Nanobody substitutions against an archaeal 8-oxo-dGTP diphosphatase

The surface covered by this nanobody (VHH) comprised a helix of mixed charged and nonpolar residues, the loops at either end of it, and neighboring strands. The target was 8-oxo-dGTP diphosphatase from a Candidatus Bathyarchaeota archaeon. All complexes described here were modeled, and all binding outcomes were predicted from those models, not measured.

Target sequence: MPSTVPIPMITVAGGIIQKDDKILIAQRHRDDTHGLKWEFPGGTLKPDECGEDGVVREIMEELGIVVDVVCYYGSYTEPPLRILYYLLRYVSGEIRLTEHEQANWITKDELLDYDLLSGDLIIAQNLLSHPKNPLSR

Starting nanobody sequence: QVQLQESGGGLVQAGGSLRLSCAASGNTQSLSVMGWYRQAPGKEREFVAAITTRGITNYADSVKGRFTISRDNAKNTVYLQMNSLKPEDTAVYYCASISRGYWGQGTQVTVSS

Backbone model:
Amino acid sequence: MPSTVPIPMITVAGGIIQKDDKILIAQRHRDDTHGLKWEFPGGTLKPDECGEDGVVREIMEELGIVVDVVCYYGSYTEPPLRILYYLLRYVSGEIRLTEHEQANWITKDELLDYDLLSGDLIIAQNLLSHPKNPLSR
Amino acid sequence: QVQLQESGGGLVQAGGSLRLSCAASGNTQSLSVMGWYRQAPGKEREFVAAITTRGITNYADSVKGRFTISRDNAKNTVYLQMNSLKPEDTAVYYCASISRGYWGQGTQVTVSS
């Protein structure tokens, strides 16, 4: 058992959303923490909410689109934040921005052209190092 | 660990209405985004509508303005009200937990002209 008092963690779920051969990235609102940086969209999980449920819900609420879960991809921890990343498939809807400045469907090879948040950058680099990703057919 | 049971399908004339129900049982505490899909003979299963626990909805373009998804959290039940039905709406309709990949057995809707 750990010998120290646990730091309260804030769990966030992020979505690597694929539509055809493209991935969705979104630019944070200028007034947000790390404003104008780019990210895989998502949000903070509710109490007792699993990452799959939270990421699908947050994307529907923030971007107006429906996605389903392909699989868990990985995580990034920078206390007090823990970010769970999921591979997601686009299902329906047109993007409607409620929290972001803009959103772009880009190819995987374009990911590093964007000024990504630290955790998202690590995930993007990992996606590029695996030529067979689970989103490819 | 979750069972989804659809009901309310049947035969209806074009222009008519039907209301589908989807009762969830088992470990329902984490069900968040629920929805409906449909599959016509010889076609791929397609998205129809989705709803969050807070009531935020999304609809396929082909059903907007005609179909309404709703939920009753006390009954763990999701509904699809289908108005102004067309023969093109003929399909097996499936209730789904979109994030968890749980599916019902389906209920047939047939719209006659």
């Amino acid at each position: 058992m750990p010998s120290t008092v646990p730091i309260p963690m804030i769990t966030v779920a992020g979505g690597i959303i694929q539509k055809d051969d493209k991935i969705l990235i979104a630019q944070r609102h200028r007034d947000d923490t790390h404003g104008l940086k780019w990210e895989f969209p998502g949000g903070t999980l509710k109490p007792d909410e699993c990452g799959e449920d939270g990421v699908v819900r947050e994307i529907m609420e923030e971007l107006g689109i429906v996605v389903d879960v392909v699989c868990y991809y990985g995580s990034y921890t920078e206390p007090p934040l823990r970010i769970l990343y999921y591979l997601l498939r686009y299902v329906s809807g047109e993007i409607r921005l409620t929290e972001h400045e803009q959103a772009n469907w880009i190819t995987k090879d374009e990911l590093l052209d964007y000024d990504l948040l630290s955790g998202d950058l690590i995930i993007a680099q990992n996606l590029l190092s695996h030529p067979k990703n689970p989103l490819s057919r | 660990q979750v069972q989804l049971q659809e009901s309310g399908g049947g035969l209806v004339q074009a222009g008519g209405s039907l209301r589908l129900s989807c009762a969830a049982s088992g470990n329902t505490q984490s069900l968040s985004v629920m929805g409906w899909y449909r599959q016509a003979p010889g076609k791929e299963r397609e998205f129809v509508a989705a709803i969050t626990t807070r009531g935020i909805t999304n609809y396929a373009d082909s059903v907007k303005g005609r179909f309404t998804i709703s939920r009753d959290n006390a009954k763990n039940t999701v509904y699809l009200q289908m108005n102004s039905l067309k023969p093109e709406d003929t399909a097996v309709y499936y209730c789904a937990s979109i994030s968890r990949g749980y599916w019902g057995q389906g209920t047939q809707v047939t719209v006659s002209s």

Numbering runs sequentially along each chain, without an antibody numbering scheme. Each variant was built on and compared with the baseline, meaning the best design up to that point.

1. R54F, applied to the starting nanobody, yielded a looser predicted binder. In CDR2, R54 had formed a salt bridge with E61 on the target's helix. The phenylalanine variant could not be placed reliably on the target, so its contacts were unknown. A rigid, uncharged ring may have been a poor partner for this acidic spot. R54 was kept.

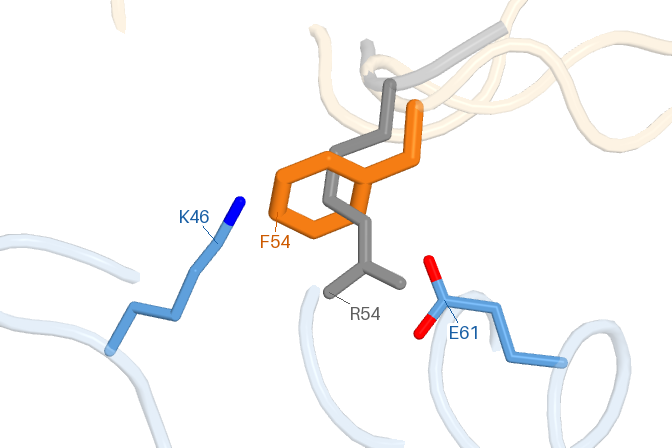
R54F near target K46 and E61, with the old side chain in gray, the new one in orange and target residues in blue. In every panel, a dashed line is a polar contact in that particular model; the text follows the consensus of the predictions, so the two can differ.

2. When S99G was introduced, the predicted verdict was a large improvement. S99, in CDR3, had hydrogen-bonded to target D53 and rested against D53 and V56, whereas glycine only grazed target E52, D53, V56 and V69. Contacts changed elsewhere too: the backbone of binder R100 gained a hydrogen bond to D53, framework Y37 gained one to target D68, and binder I98 exchanged its contact with target V66 for one with V56. Removing the side chain probably let the loop settle better against the helix, which outweighed the lost serine bond. This variant became the baseline.

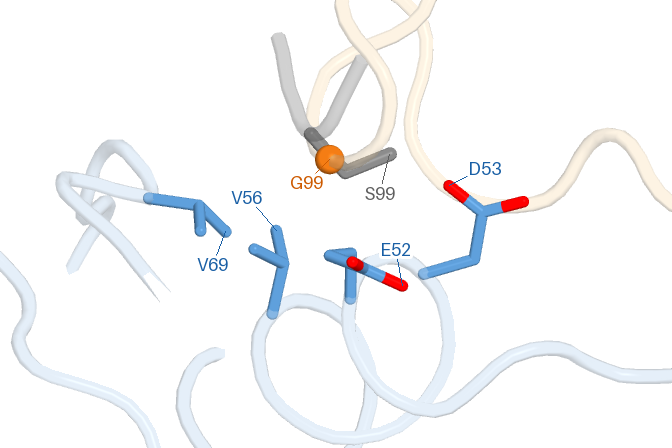
S99G with target E52, D53, V56 and V69.

3. By prediction, T57M made binding essentially no different. T57, in CDR2, had only brushed target M60 and R96, and methionine likewise made just a glancing contact with M60. The longer nonpolar side chain apparently found nothing to fill, and T57 stayed.

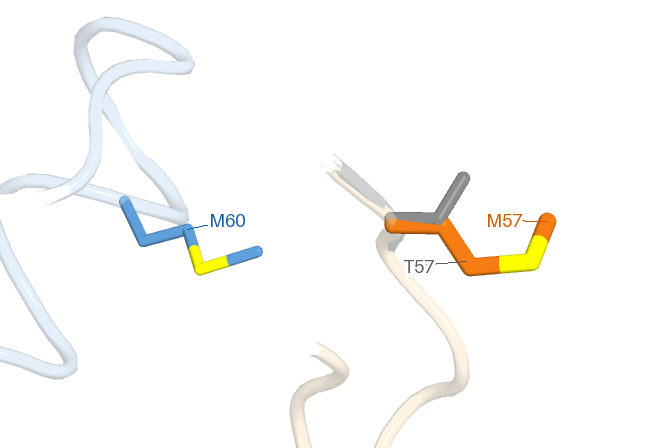
T57M with target M60.

4. Judged against the baseline, the V33S variant's modeled hold on the target was looser. V33, in CDR1, had sat against V56 and R57 of the target helix, while serine hardly reached these or M60. Its binder neighbor S32 also shifted its contact from target R57 to D53. The smaller, polar side chain likely left a nonpolar patch poorly covered, so valine was retained.

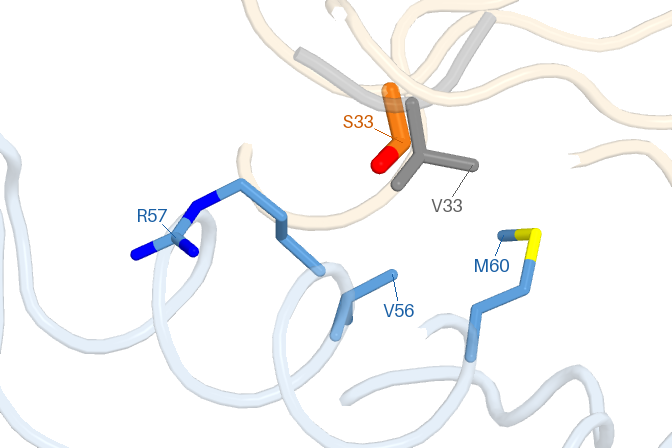
V33S with target V56, R57 and M60.

5. G101P yielded a nanobody predicted to bind more tightly. Neither glycine nor proline at this CDR3 position made a lasting contact with the target, so contacts did not explain the gain. Proline restricts backbone motion and may have steadied the loop next to binder R100, which engaged target C50 and D53. The baseline now carried S99G+G101P.

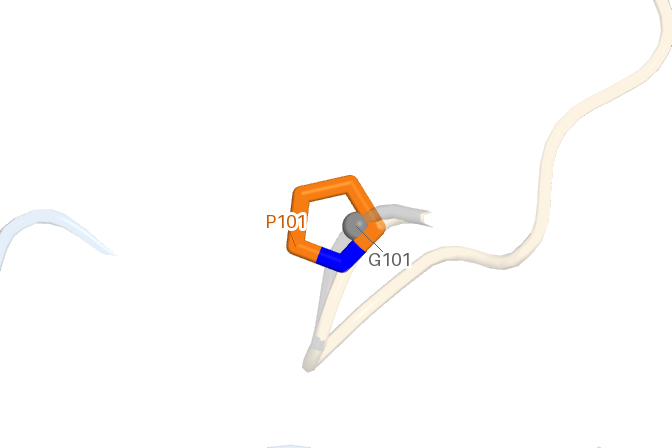
G101P, with no target residue close enough to be drawn.

6. With Y59D introduced, the computed verdict was no appreciable change. Tyrosine and aspartate at this CDR2 position both merely skimmed target S92. Indifference to such different side chains suggested that this one contributed little to the interface. The substitution was not adopted.

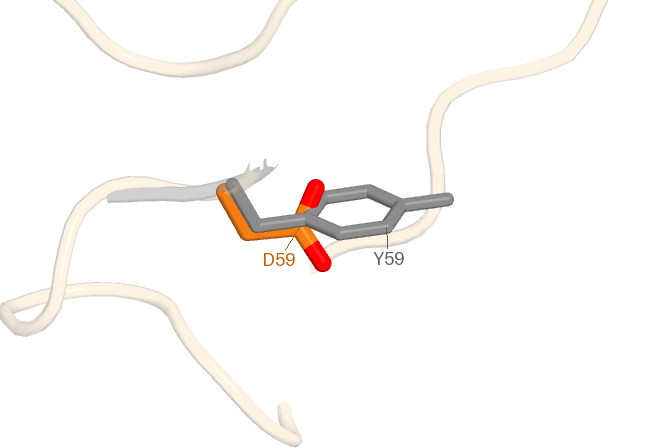
Y59D, with no target residue near enough to be shown.

7. On this prediction, R54K left binding about the same. The binder's arginine had both lain against target E61 and formed a salt bridge with it, and lysine kept the contact without the bridge. Read alongside R54F, this suggested that a long, flexible, positive side chain suited the site, although the bridge itself was dispensable. The baseline kept R54.

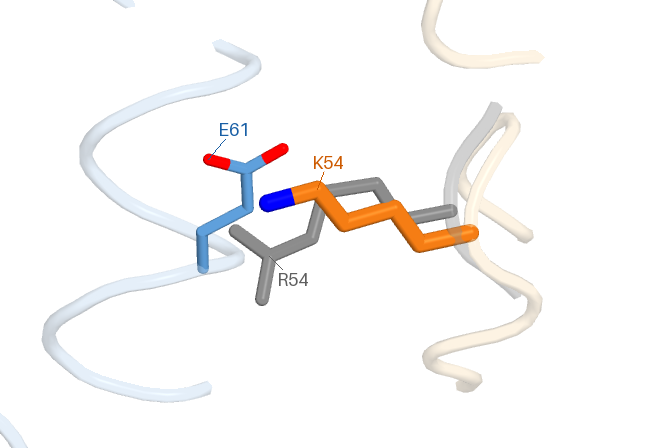
R54K with target E61.

8. Against the baseline, the S32D variant's predicted grip was firmer. S32, in CDR1, had been in only marginal contact with target E49, D53 and R57. Aspartate formed a salt bridge with target K46 and leaned against R57. It also came near the like-charged target E61, and binder R54 lost its close packing with that glutamate. Pairing with the basic residues on this otherwise acidic face evidently outweighed those costs. The baseline became S32D+S99G+G101P.

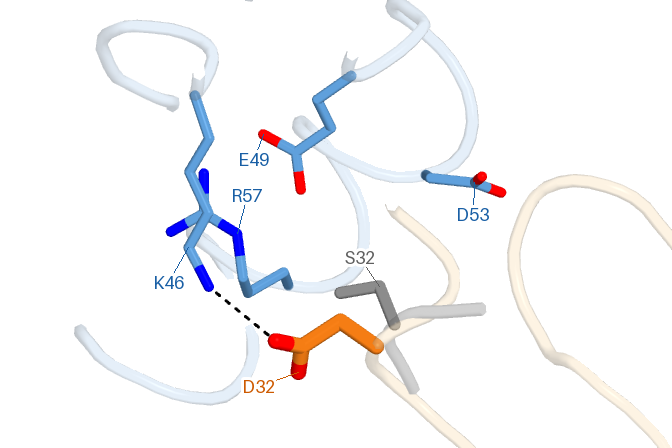
S32D with target K46, E49, D53 and R57.

9. V33F, applied to this baseline, yielded a far looser binder in the model. Valine had contacted target V56 and R57, while phenylalanine contacted V56 and M60. Binder A50 and T52 both lost their contact with M60, although binder N58 gained one, and binder D32 now lay near target E49 instead of E61. The ring probably disrupted the fit of CDR2 around the methionine. With serine also unfavorable, the position appeared to need a compact nonpolar side chain, and V33 remained.

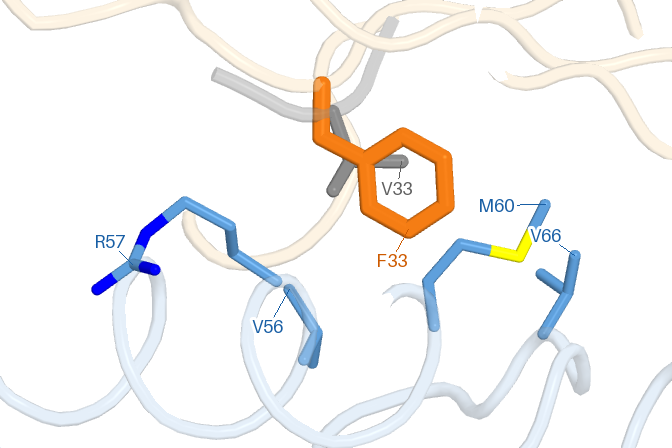
V33F with target V56, R57, M60 and V66.

10. When T52Q was introduced, the prediction was a severe impairment. T52, in CDR2, had rested on target M60. Glutamine kept that contact, reached target E61 and hydrogen-bonded to the backbone of target R57. Elsewhere, binder V33 gained contact with M60, the backbone of binder Y59 bonded to target S92, and binder D32 was no longer close to E61. These apparent gains did not account for the outcome, though the longer polar side chain may have been awkward to accommodate beside M60. T52 was kept.

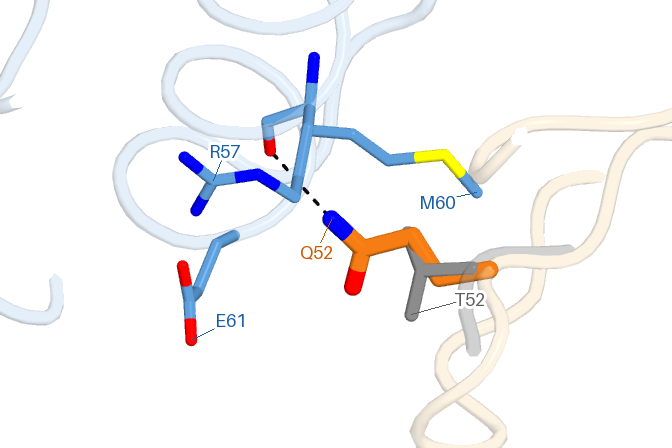
T52Q with target R57, M60 and E61.

11. I56R was predicted to make binding neither stronger nor weaker. I56, in CDR2, had lain across target M60 and E61. Arginine preserved the M60 contact and hydrogen-bonded to the backbone of E61, seemingly an even trade of packing for a polar bond. The baseline was unchanged.

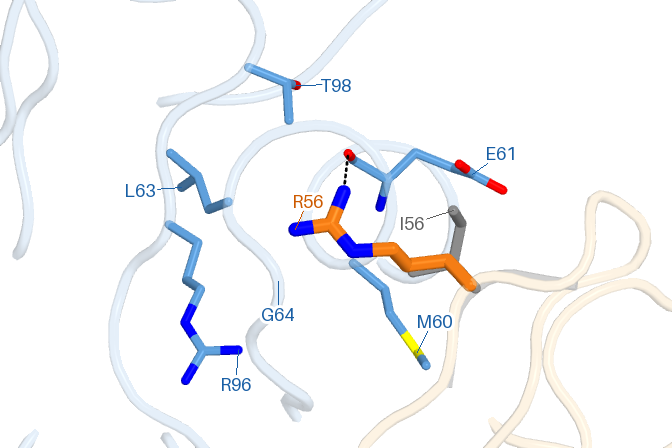
I56R with target M60, E61, L63, G64, R96 and T98.

12. Relative to the baseline, the G99D variant's computed hold was much looser. The binder's G99 had sat lightly against target E52, D53, V56 and V69, and with aspartate no trustworthy binding arrangement emerged. The substitution probably added bulk where there was little room and brought a negative charge beside the acidic E52 and D53. G99 stayed.

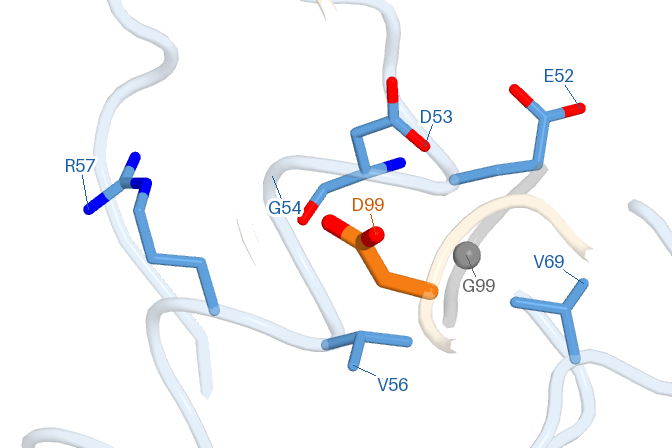
G99D laid onto the earlier design's pose, with target E52, D53, G54, V56, R57 and V69.

13. S30G yielded a binder predicted to be equivalent to the baseline. Serine and glycine at this CDR1 position each made only faint contact with target D48, E49 and D53, so the hydroxyl seemed to add little. The substitution was not carried forward.

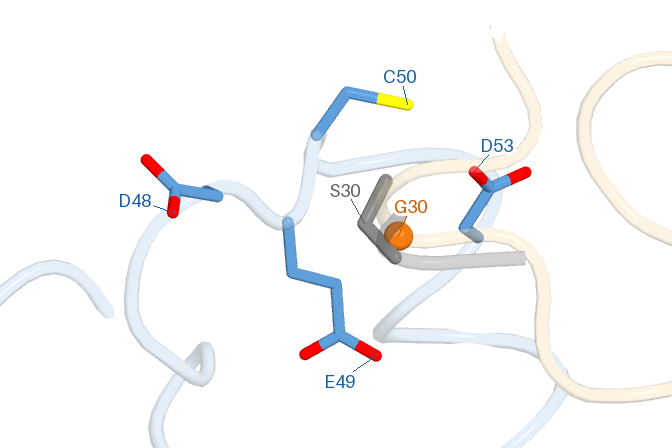
S30G with target D48, E49, C50 and D53.

14. When G99S was introduced, the modeled verdict was a large impairment. In place of glycine's light contacts, the restored serine again hydrogen-bonded to target D53 and pressed against D53 and V56, while the backbone bond from binder R100 to D53 disappeared. This mirrored the second variant and supported the inference that even a small side chain here hindered the seating of CDR3. Glycine was retained.

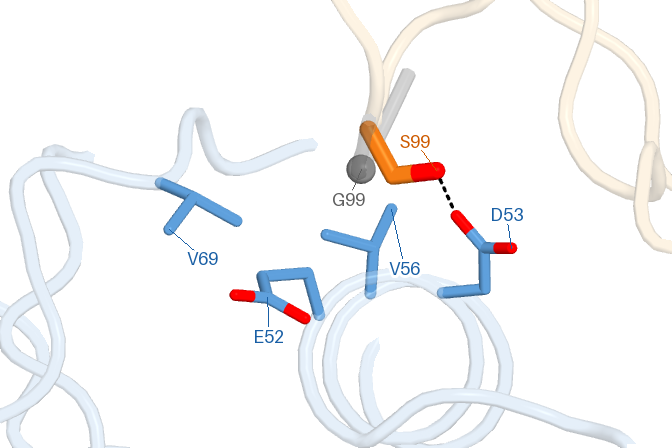
G99S with target E52, D53, V56 and V69.

15. On this prediction, A50M made binding far weaker. A50, in CDR2, had been nestled against target M60, and the methionine variant gave no dependable model of the complex. The space that held a methyl group was probably too small for a long side chain. A50 was kept.

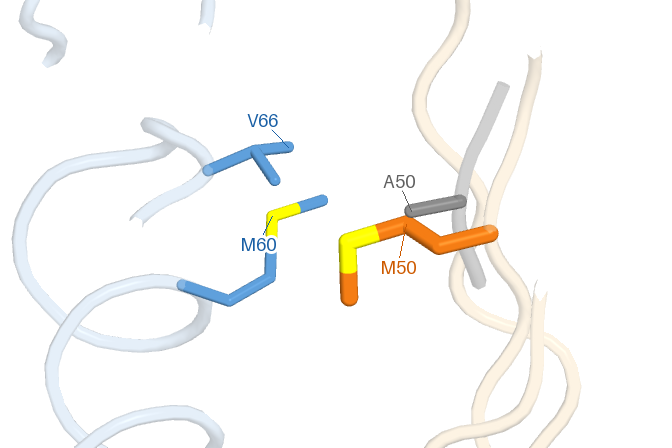
A50M with target M60 and V66.

The best design overall was S32D+S99G+G101P. It was predicted to bind far better than the starting nanobody, and its interface was modeled with confidence.

Final nanobody sequence: QVQLQESGGGLVQAGGSLRLSCAASGNTQSLDVMGWYRQAPGKEREFVAAITTRGITNYADSVKGRFTISRDNAKNTVYLQMNSLKPEDTAVYYCASIGRPYWGQGTQVTVSS

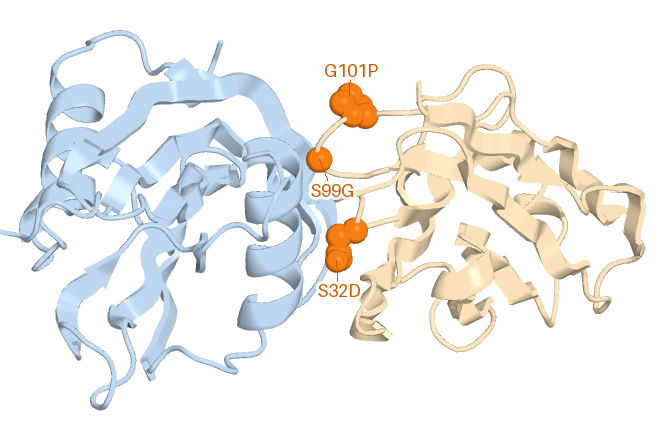
The whole final complex, with the target in pale blue, the binder in pale orange and the side chains that differ from the start as orange spheres.

Along the target helix, the predictions favored a close fit made with small side chains: V33 against target V56 and R57, A50 and T52 against target M60, and glycine at binder position 99. Proline was preferred at binder position 101, despite making no steady contact. Around this core they favored matched charges, with D32 near target K46 and arginine or lysine at binder position 54 near target E61. Binder position 56 covered target M60 about equally well as isoleucine or arginine.

Other interface residues were never varied, so their side-chain requirements remained untested. Binder R100 formed a salt bridge with target D53, I98 touched target V56, and Y37 bonded to target D68. Binder F47 and N58 covered the target strands around V66 and S92.

On the binder, the predictions argued against larger residues at 33, 50 and 52, serine at 33, phenylalanine at 54, and serine or aspartate at 99. The substitutions tried at the peripheral positions 30, 57 and 59 made little difference. An added side-chain hydrogen bond was not in itself a sign of better predicted binding.